Interviewer: A tyrosine near the target's C-terminus stands out, ringed by side chains from two binder helices. The target is the Sensor of ECF-type sigma factor from Flavobacteriaceae, with this sequence: MNINKYIATLGLLLFLTVASFAQDRPDREKIKALKVAFITERLDLSSKEAQLFWPIYNEHESNMEDIRVKEWSQVRYKIKKANTLSEQEADDLLGLYTSLEKEKQDSYKRLFNKLKNVLSSKKTLLLIQSEDDFKRKLMQMYRQKQRNN

The starting design is a 94-residue minibinder: GKSAYDMIEEVYKAQFKHNMNYQQVVAYIKKNFPEEDAELLLGYFTEDTFNKNQALLAKFASGDGDDDDDLDEDFDYSEIDDALLLAVYVAMQD

The predicted pose of the binder on its target:
């Protein structure tokens, strides 16, 4: 009896801490969840298509996030101080810049190549359209929020 | 560890809460983040990025037309990066 009461109490405390932590989820994760719902509906993904599509798409998005972080921290910041760079440092920075642009292109090539076995070409074009459509939807929500306040 | 996007979110929350101008955003980053993280954040939070983002948000907030279709069809949404979408979402949270 006492053990069951302590186990139930510990279980409740663990549940409350997990629930509280989930409420503090970064807004970026909330945006990603909205995007998942949007793309799934827009592309009319079957269960089978979704199971194959999302790991491929998420890998691409994660890779792009990593490339953008490198671009901000290692290229954009240093370009602001270009007049302080040696010629060798400037040449190295240009090499990094072009390498990151190539990595972006390579990520898209991998994405579309892998999707050839998952989606029709028409659905893949709808994915491209859906990227901009999702951004438009979010901006419309922003406008509506501003007008209602 | 905080990710880069988590730190950008934190800066946007402070920016919108305190209605910061660019110089205030830079000062906030330098004061509240270790040097390595501040360098990353200042690579994103440039003056050009700040001005473009503010102009874009003002455009969408103050859209004076009765018809959202003009903004939807004429605007190149590919110009909105993921970090700006985060700013938009943060701004909506009142």

Designer: That is target Tyr142. The binder also reaches around target Trp72 and Asp27. Each trial is compared with the reference, the best design so far. Every structure and every gain or loss described here is a computational estimate, not a measurement.

Interviewer: What do G43P, L71D and Y89F do?

Designer: Predicted affinity is much lower. Binder Phe89 keeps target Lys30, Ile31 and Leu34 but, lacking the hydroxyl, loses Asp27. Binder Asp71 leaves target Arg143. Binder Pro43 gains packing, though proline may strain its helix.

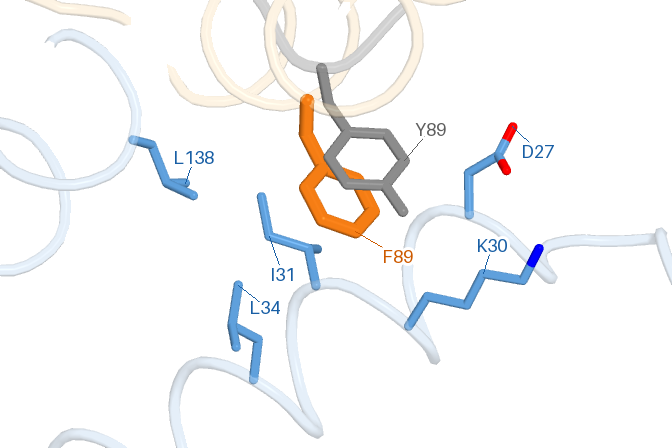
Y89F, with the old side chain gray, the new one orange, and target residues including Asp27, Lys30 and Ile31 blue. The close-ups each come from a single predicted structure, whose polar contacts are dashed; the description keeps to bonds found in a majority of the models.

Interviewer: How about A61V, Y77Q and L86I?

Designer: The predicted effect is negative. The binder's loop residue Tyr77 lies against target Asp132, Lys135, Arg136 and Met139, whereas glutamine reaches only Asp132, suggesting that the broad ring matters. Binder Val61 adds a backbone hydrogen bond, and Ile86 trades target Asp27 for Arg28 and Ile31.

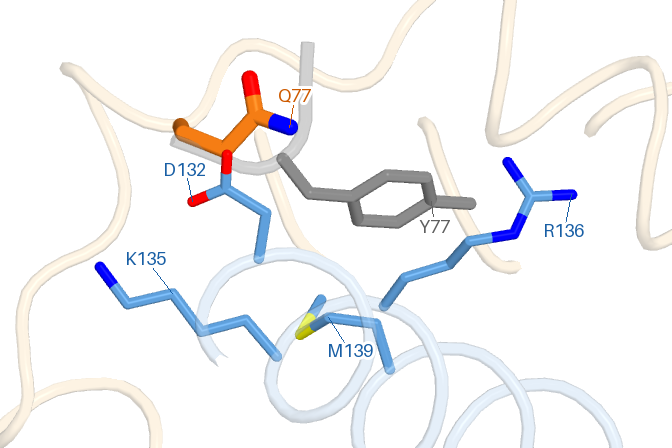
Y77Q beside target Asp132, Lys135, Arg136 and Met139.

Interviewer: And L71F, A83S and M92W?

Designer: They are predicted to be strongly deleterious. In binder helix 5, Met92 rests on target Met141, Tyr142 and Lys145. Tryptophan retains only Lys145, perhaps being too bulky to fit. Binder Phe71 broadens its contacts without rescuing the design, and Ser83 makes no lasting contact.

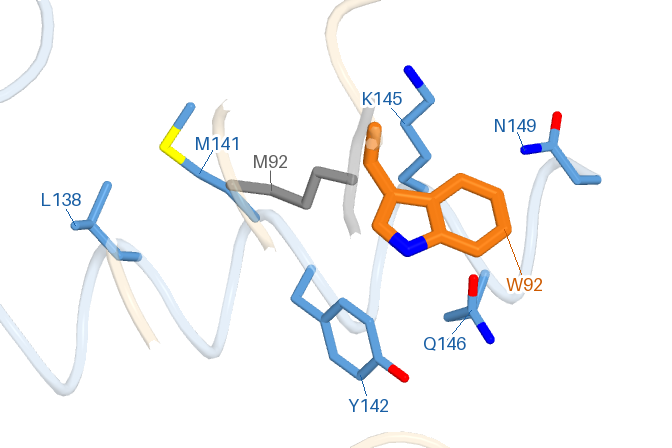
M92W with target Met141, Tyr142 and Lys145.

Interviewer: What happens with D76H, A83V and M92E?

Designer: Predicted affinity is far lower, and the binder shifts. Its Glu92 loses target Met141, plausibly because a charge suits that nonpolar surface poorly. Binder His76 removes a like-charge pairing with target Asp132, but neither it nor binder Val83 holds a contact.

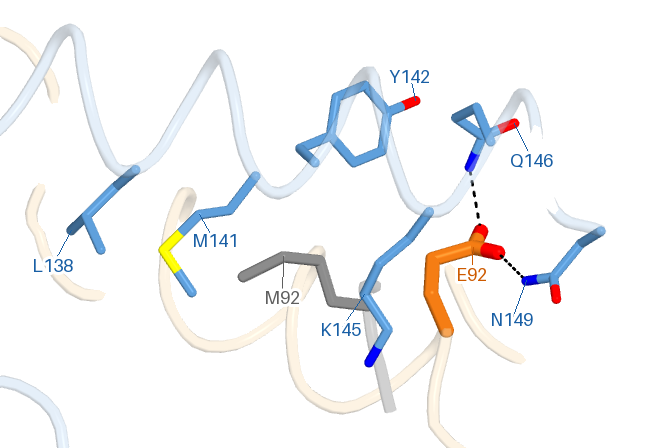
M92E near target Leu138, Met141, Tyr142 and Lys145.

Interviewer: What about G43A, G65W and A91L?

Designer: The predicted effect is positive, and all three enter the reference. Binder Ala43 settles against target Ser73 and Tyr77, and may steady helix 3 better than glycine. In a binder loop, Trp65 adds packing and a backbone hydrogen bond to target Arg143. Binder Leu91 stays on target Tyr142. No single substitution can be credited.

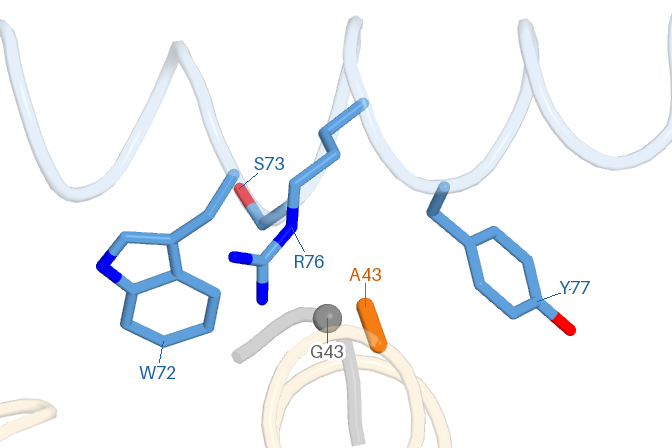
G43A with target Trp72, Ser73, Arg76 and Tyr77.

Interviewer: How do S3V, F60L and V88A fare?

Designer: The predicted effect is strongly negative. No reliable binding arrangement emerges, so the new contacts are unknown. In the reference, binder Phe60 and Val88 both cover target Met139 and Tyr142, and binder Ser3 hydrogen-bonds to target Arg28. Shrinking both nonpolar side chains may hollow out the interface.

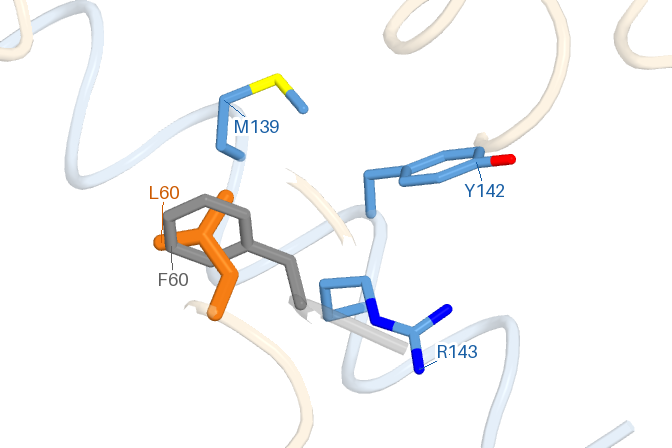
F60L beside target Met139, Tyr142 and Arg143.

Interviewer: And the trial with Y5F, D82T and D94E?

Designer: Predicted affinity is much lower, with a shifted pose. In binder helix 1, Phe5 keeps target Arg28 but loses Glu65 and Val69. Binder Thr82 gives up the salt bridge to target Arg68, while Glu94 remains peripheral. The missing hydroxyl, the missing charge or both could be responsible.

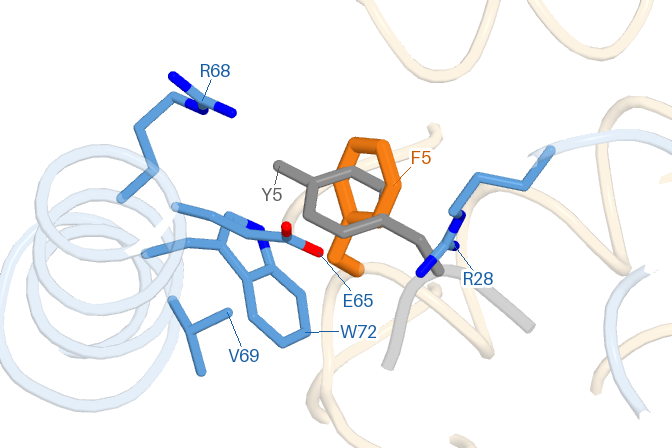
Y5F among target Arg28, Glu65, Val69 and Trp72.

Interviewer: What comes of E9Y, L71Q and Y89H?

Designer: The set is predicted to be deleterious. Binder His89 holds only target Ile31, probably covering too little of the helix. Binder Tyr9 loses the hydrogen bond to target Asp27's backbone, and binder Gln71 lets go of target Met139 and Gln140.

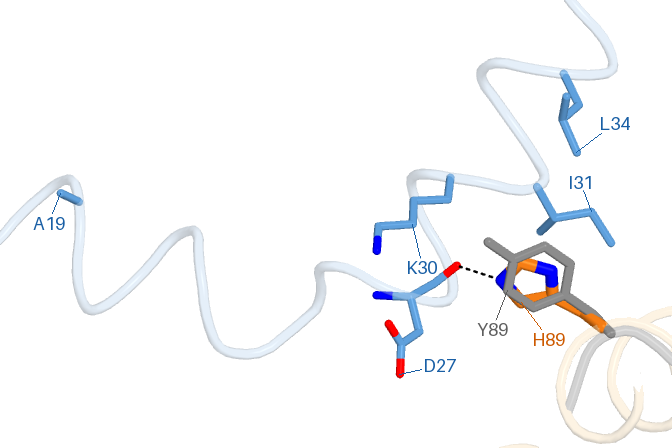
Y89H with target Asp27, Lys30, Ile31 and Leu34.

Interviewer: And A4P, V90I and M92I?

Designer: Predicted affinity is higher, making this the reference. Binder Ile92 keeps target Met141 and Tyr142 and exchanges Lys145 for Leu138, a plausible match for a compact hydrophobic side chain. Binder Pro4 keeps target Trp72 but loses Val69, while binder Tyr5 gains a hydrogen bond to that tryptophan. Binder Ile90 only grazes target Asp27. The contributions cannot be separated.

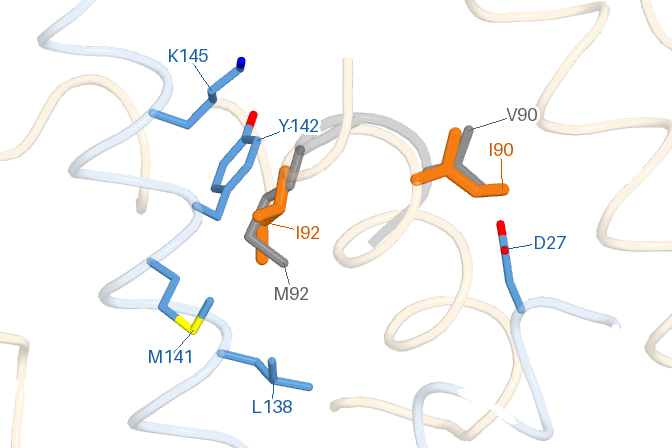
M92I and V90I with target Asp27, Leu138, Met141 and Tyr142.

Interviewer: What do D6Q, L40H and D81Y bring?

Designer: A strongly negative predicted effect. Binder Gln6 loses the salt bridge to target Arg28, and binder His40 leaves target Trp72 to hydrogen-bond with Tyr77. The pose moves, possibly because those anchors are gone. Binder Tyr81 finds no stable partner.

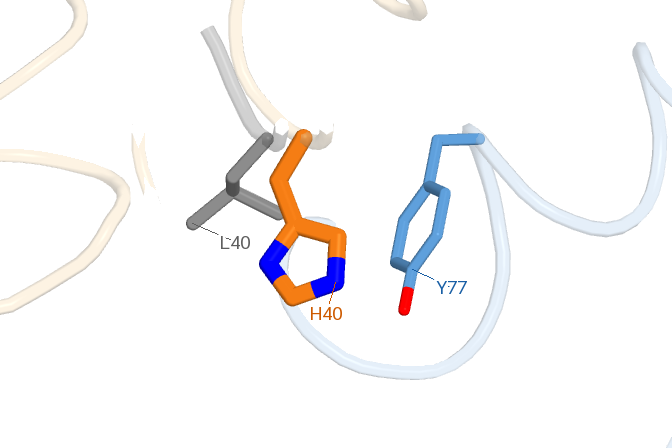
L40H near target Tyr77, with the old binder laid onto the new pose.

Interviewer: How about K13H, G63L and L86Y?

Designer: They are predicted to be highly deleterious. Binder His13 replaces a salt bridge to target Asp27 with a hydrogen bond. Binder Tyr86 swaps target Ile31 for Arg28, perhaps sacrificing useful nonpolar packing. A new backbone hydrogen bond from binder Leu63 to target Arg147 does not compensate.

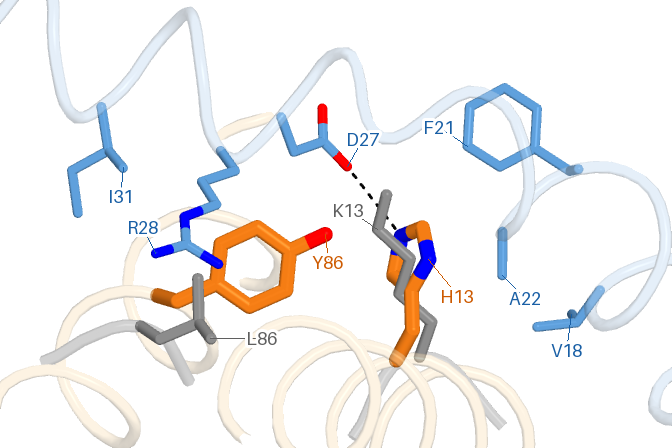
L86Y and K13H near target Asp27, Arg28 and Ile31, with the old binder laid onto the new pose.

Interviewer: What follows from Y5A, L57F and F60H?

Designer: Predicted affinity is far lower. Binder Ala5 loses target Glu65, Val69 and the hydrogen bond to Trp72, a likely cost. In binder helix 4, Phe57 and His60 keep their predecessors' contacts, although histidine's polarity may suit target Met139 less well.

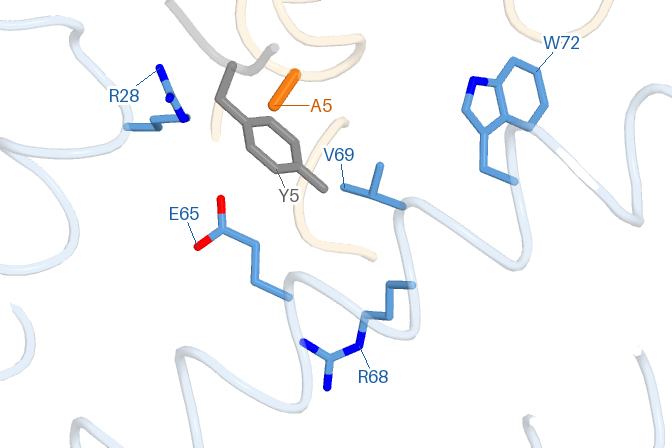
Y5A with target Arg28, Glu65, Val69 and Trp72.

Interviewer: And D68Q, Y89G and I92S?

Designer: The predicted effect is large and negative, and the binder repositions. Its Gly89 has no side chain to cover target Lys30 and Leu34. Binder Ser92 hydrogen-bonds to target Tyr142's backbone but loses Leu138. Lost helix 5 packing seems the likeliest cause, since binder position 68 hardly engages in either design.

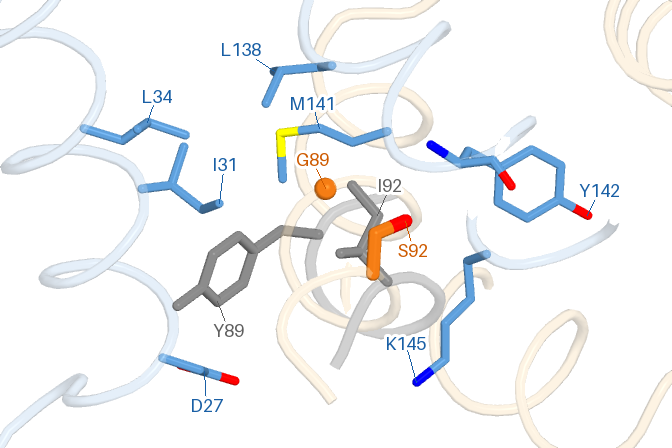
I92S and Y89G with target Ile31, Leu34, Leu138 and Tyr142.

Interviewer: Where do Y44F, D48Y and L91Q lead?

Designer: To lower predicted affinity. Binder Tyr48 forfeits the salt bridge to target Lys80, which may explain the decline. Binder Phe44 still meets target Trp72, and binder Gln91 still meets target Tyr142, though with a more polar side chain.

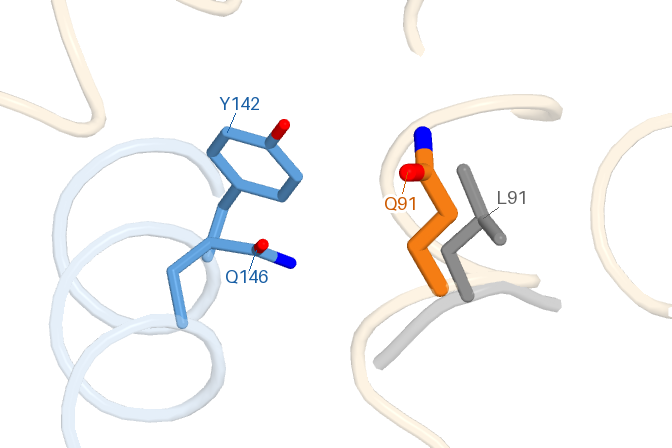
L91Q beside target Tyr142 and Gln146.

Interviewer: What about L40M, I80V and D81N?

Designer: This trial is predicted to be deleterious. Binder Val80 keeps its backbone hydrogen bond to target Lys135 but packs there instead of on Met139. Binder Met40 adds target Ser73, binder Asn81 stays unengaged, and binder Tyr5 loses its hydrogen bond to target Trp72. These modest changes offer no clear explanation.

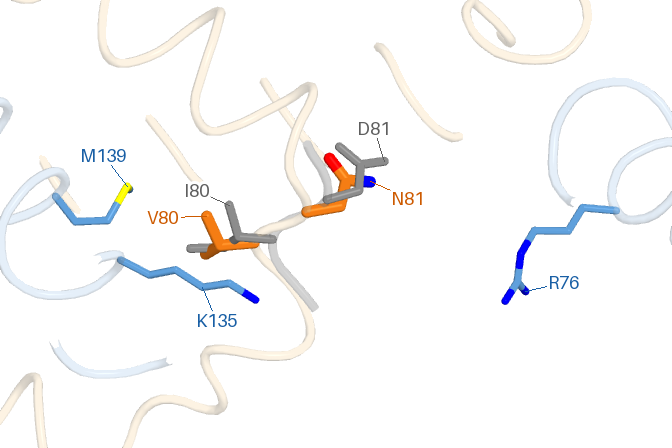
I80V and D81N with target Arg76, Lys135 and Met139.

Interviewer: And D82Q, L86M and I90L?

Designer: Predicted affinity is much lower. Neutral binder Gln82 loses the salt bridge to target Arg68, as threonine does, suggesting that the charge matters. Binder Met86 moves from target Asp27 and Ile31 to Arg28, while binder Leu90 comes to rest on target Asp27.

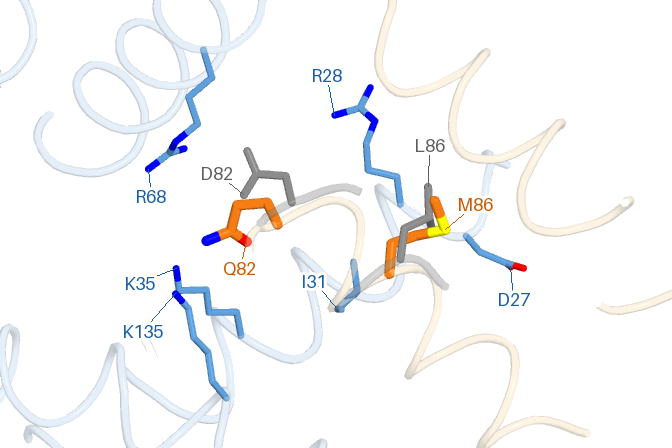
L86M and D82Q with target Asp27, Arg28, Ile31 and Arg68.

Interviewer: Which design is best overall?

Designer: The one carrying A4P, G43A, G65W, V90I, A91L and M92I. Its predicted affinity is far higher than the starting design's, and its interface is confidently modelled: GKSPYDMIEEVYKAQFKHNMNYQQVVAYIKKNFPEEDAELLLAYFTEDTFNKNQALLAKFASGDWDDDDDLDEDFDYSEIDDALLLAVYILIQD

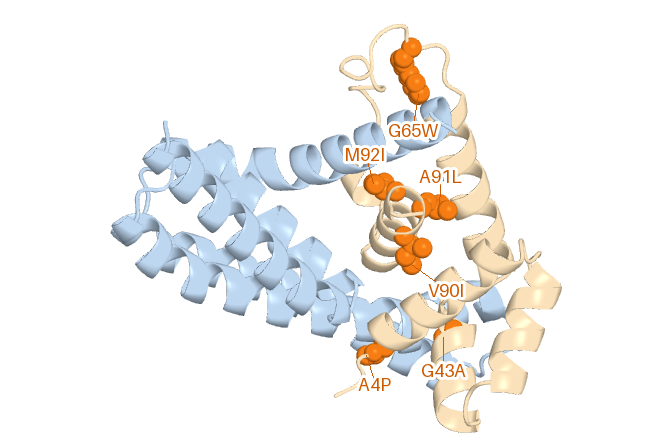
The final complex, with the target pale blue, the binder pale orange and side chains that differ from the start as orange spheres.

Interviewer: So what does this target want from a binder?

Designer: The substitutions come in groups, so each preference is an inference. The predictions favor nonpolar cover over target Leu138, Met139, Met141 and Tyr142. The binder supplies it with aromatic Phe60 and Tyr77 and aliphatic Ile80, Val88, Leu91 and Ile92, while its Trp65 extends onto target Arg143.

Around target Trp72 and Ser73, they favor binder Tyr5, hydrophobic Leu40 and small Pro4 and Ala43. Against target Asp27 and Ile31, they favor binder Leu86 and Tyr89, hydroxyl included. They also favor complementary charges, pairing binder Asp6, Lys13, Asp48 and Asp82 with target Arg28, Asp27, Lys80 and Arg68, respectively.

On the binder, the predictions argue against neutralizing those charges, replacing the tyrosines at 5, 77 and 89, shrinking positions 60 and 88 together, or putting a very bulky, charged or small polar side chain at 92.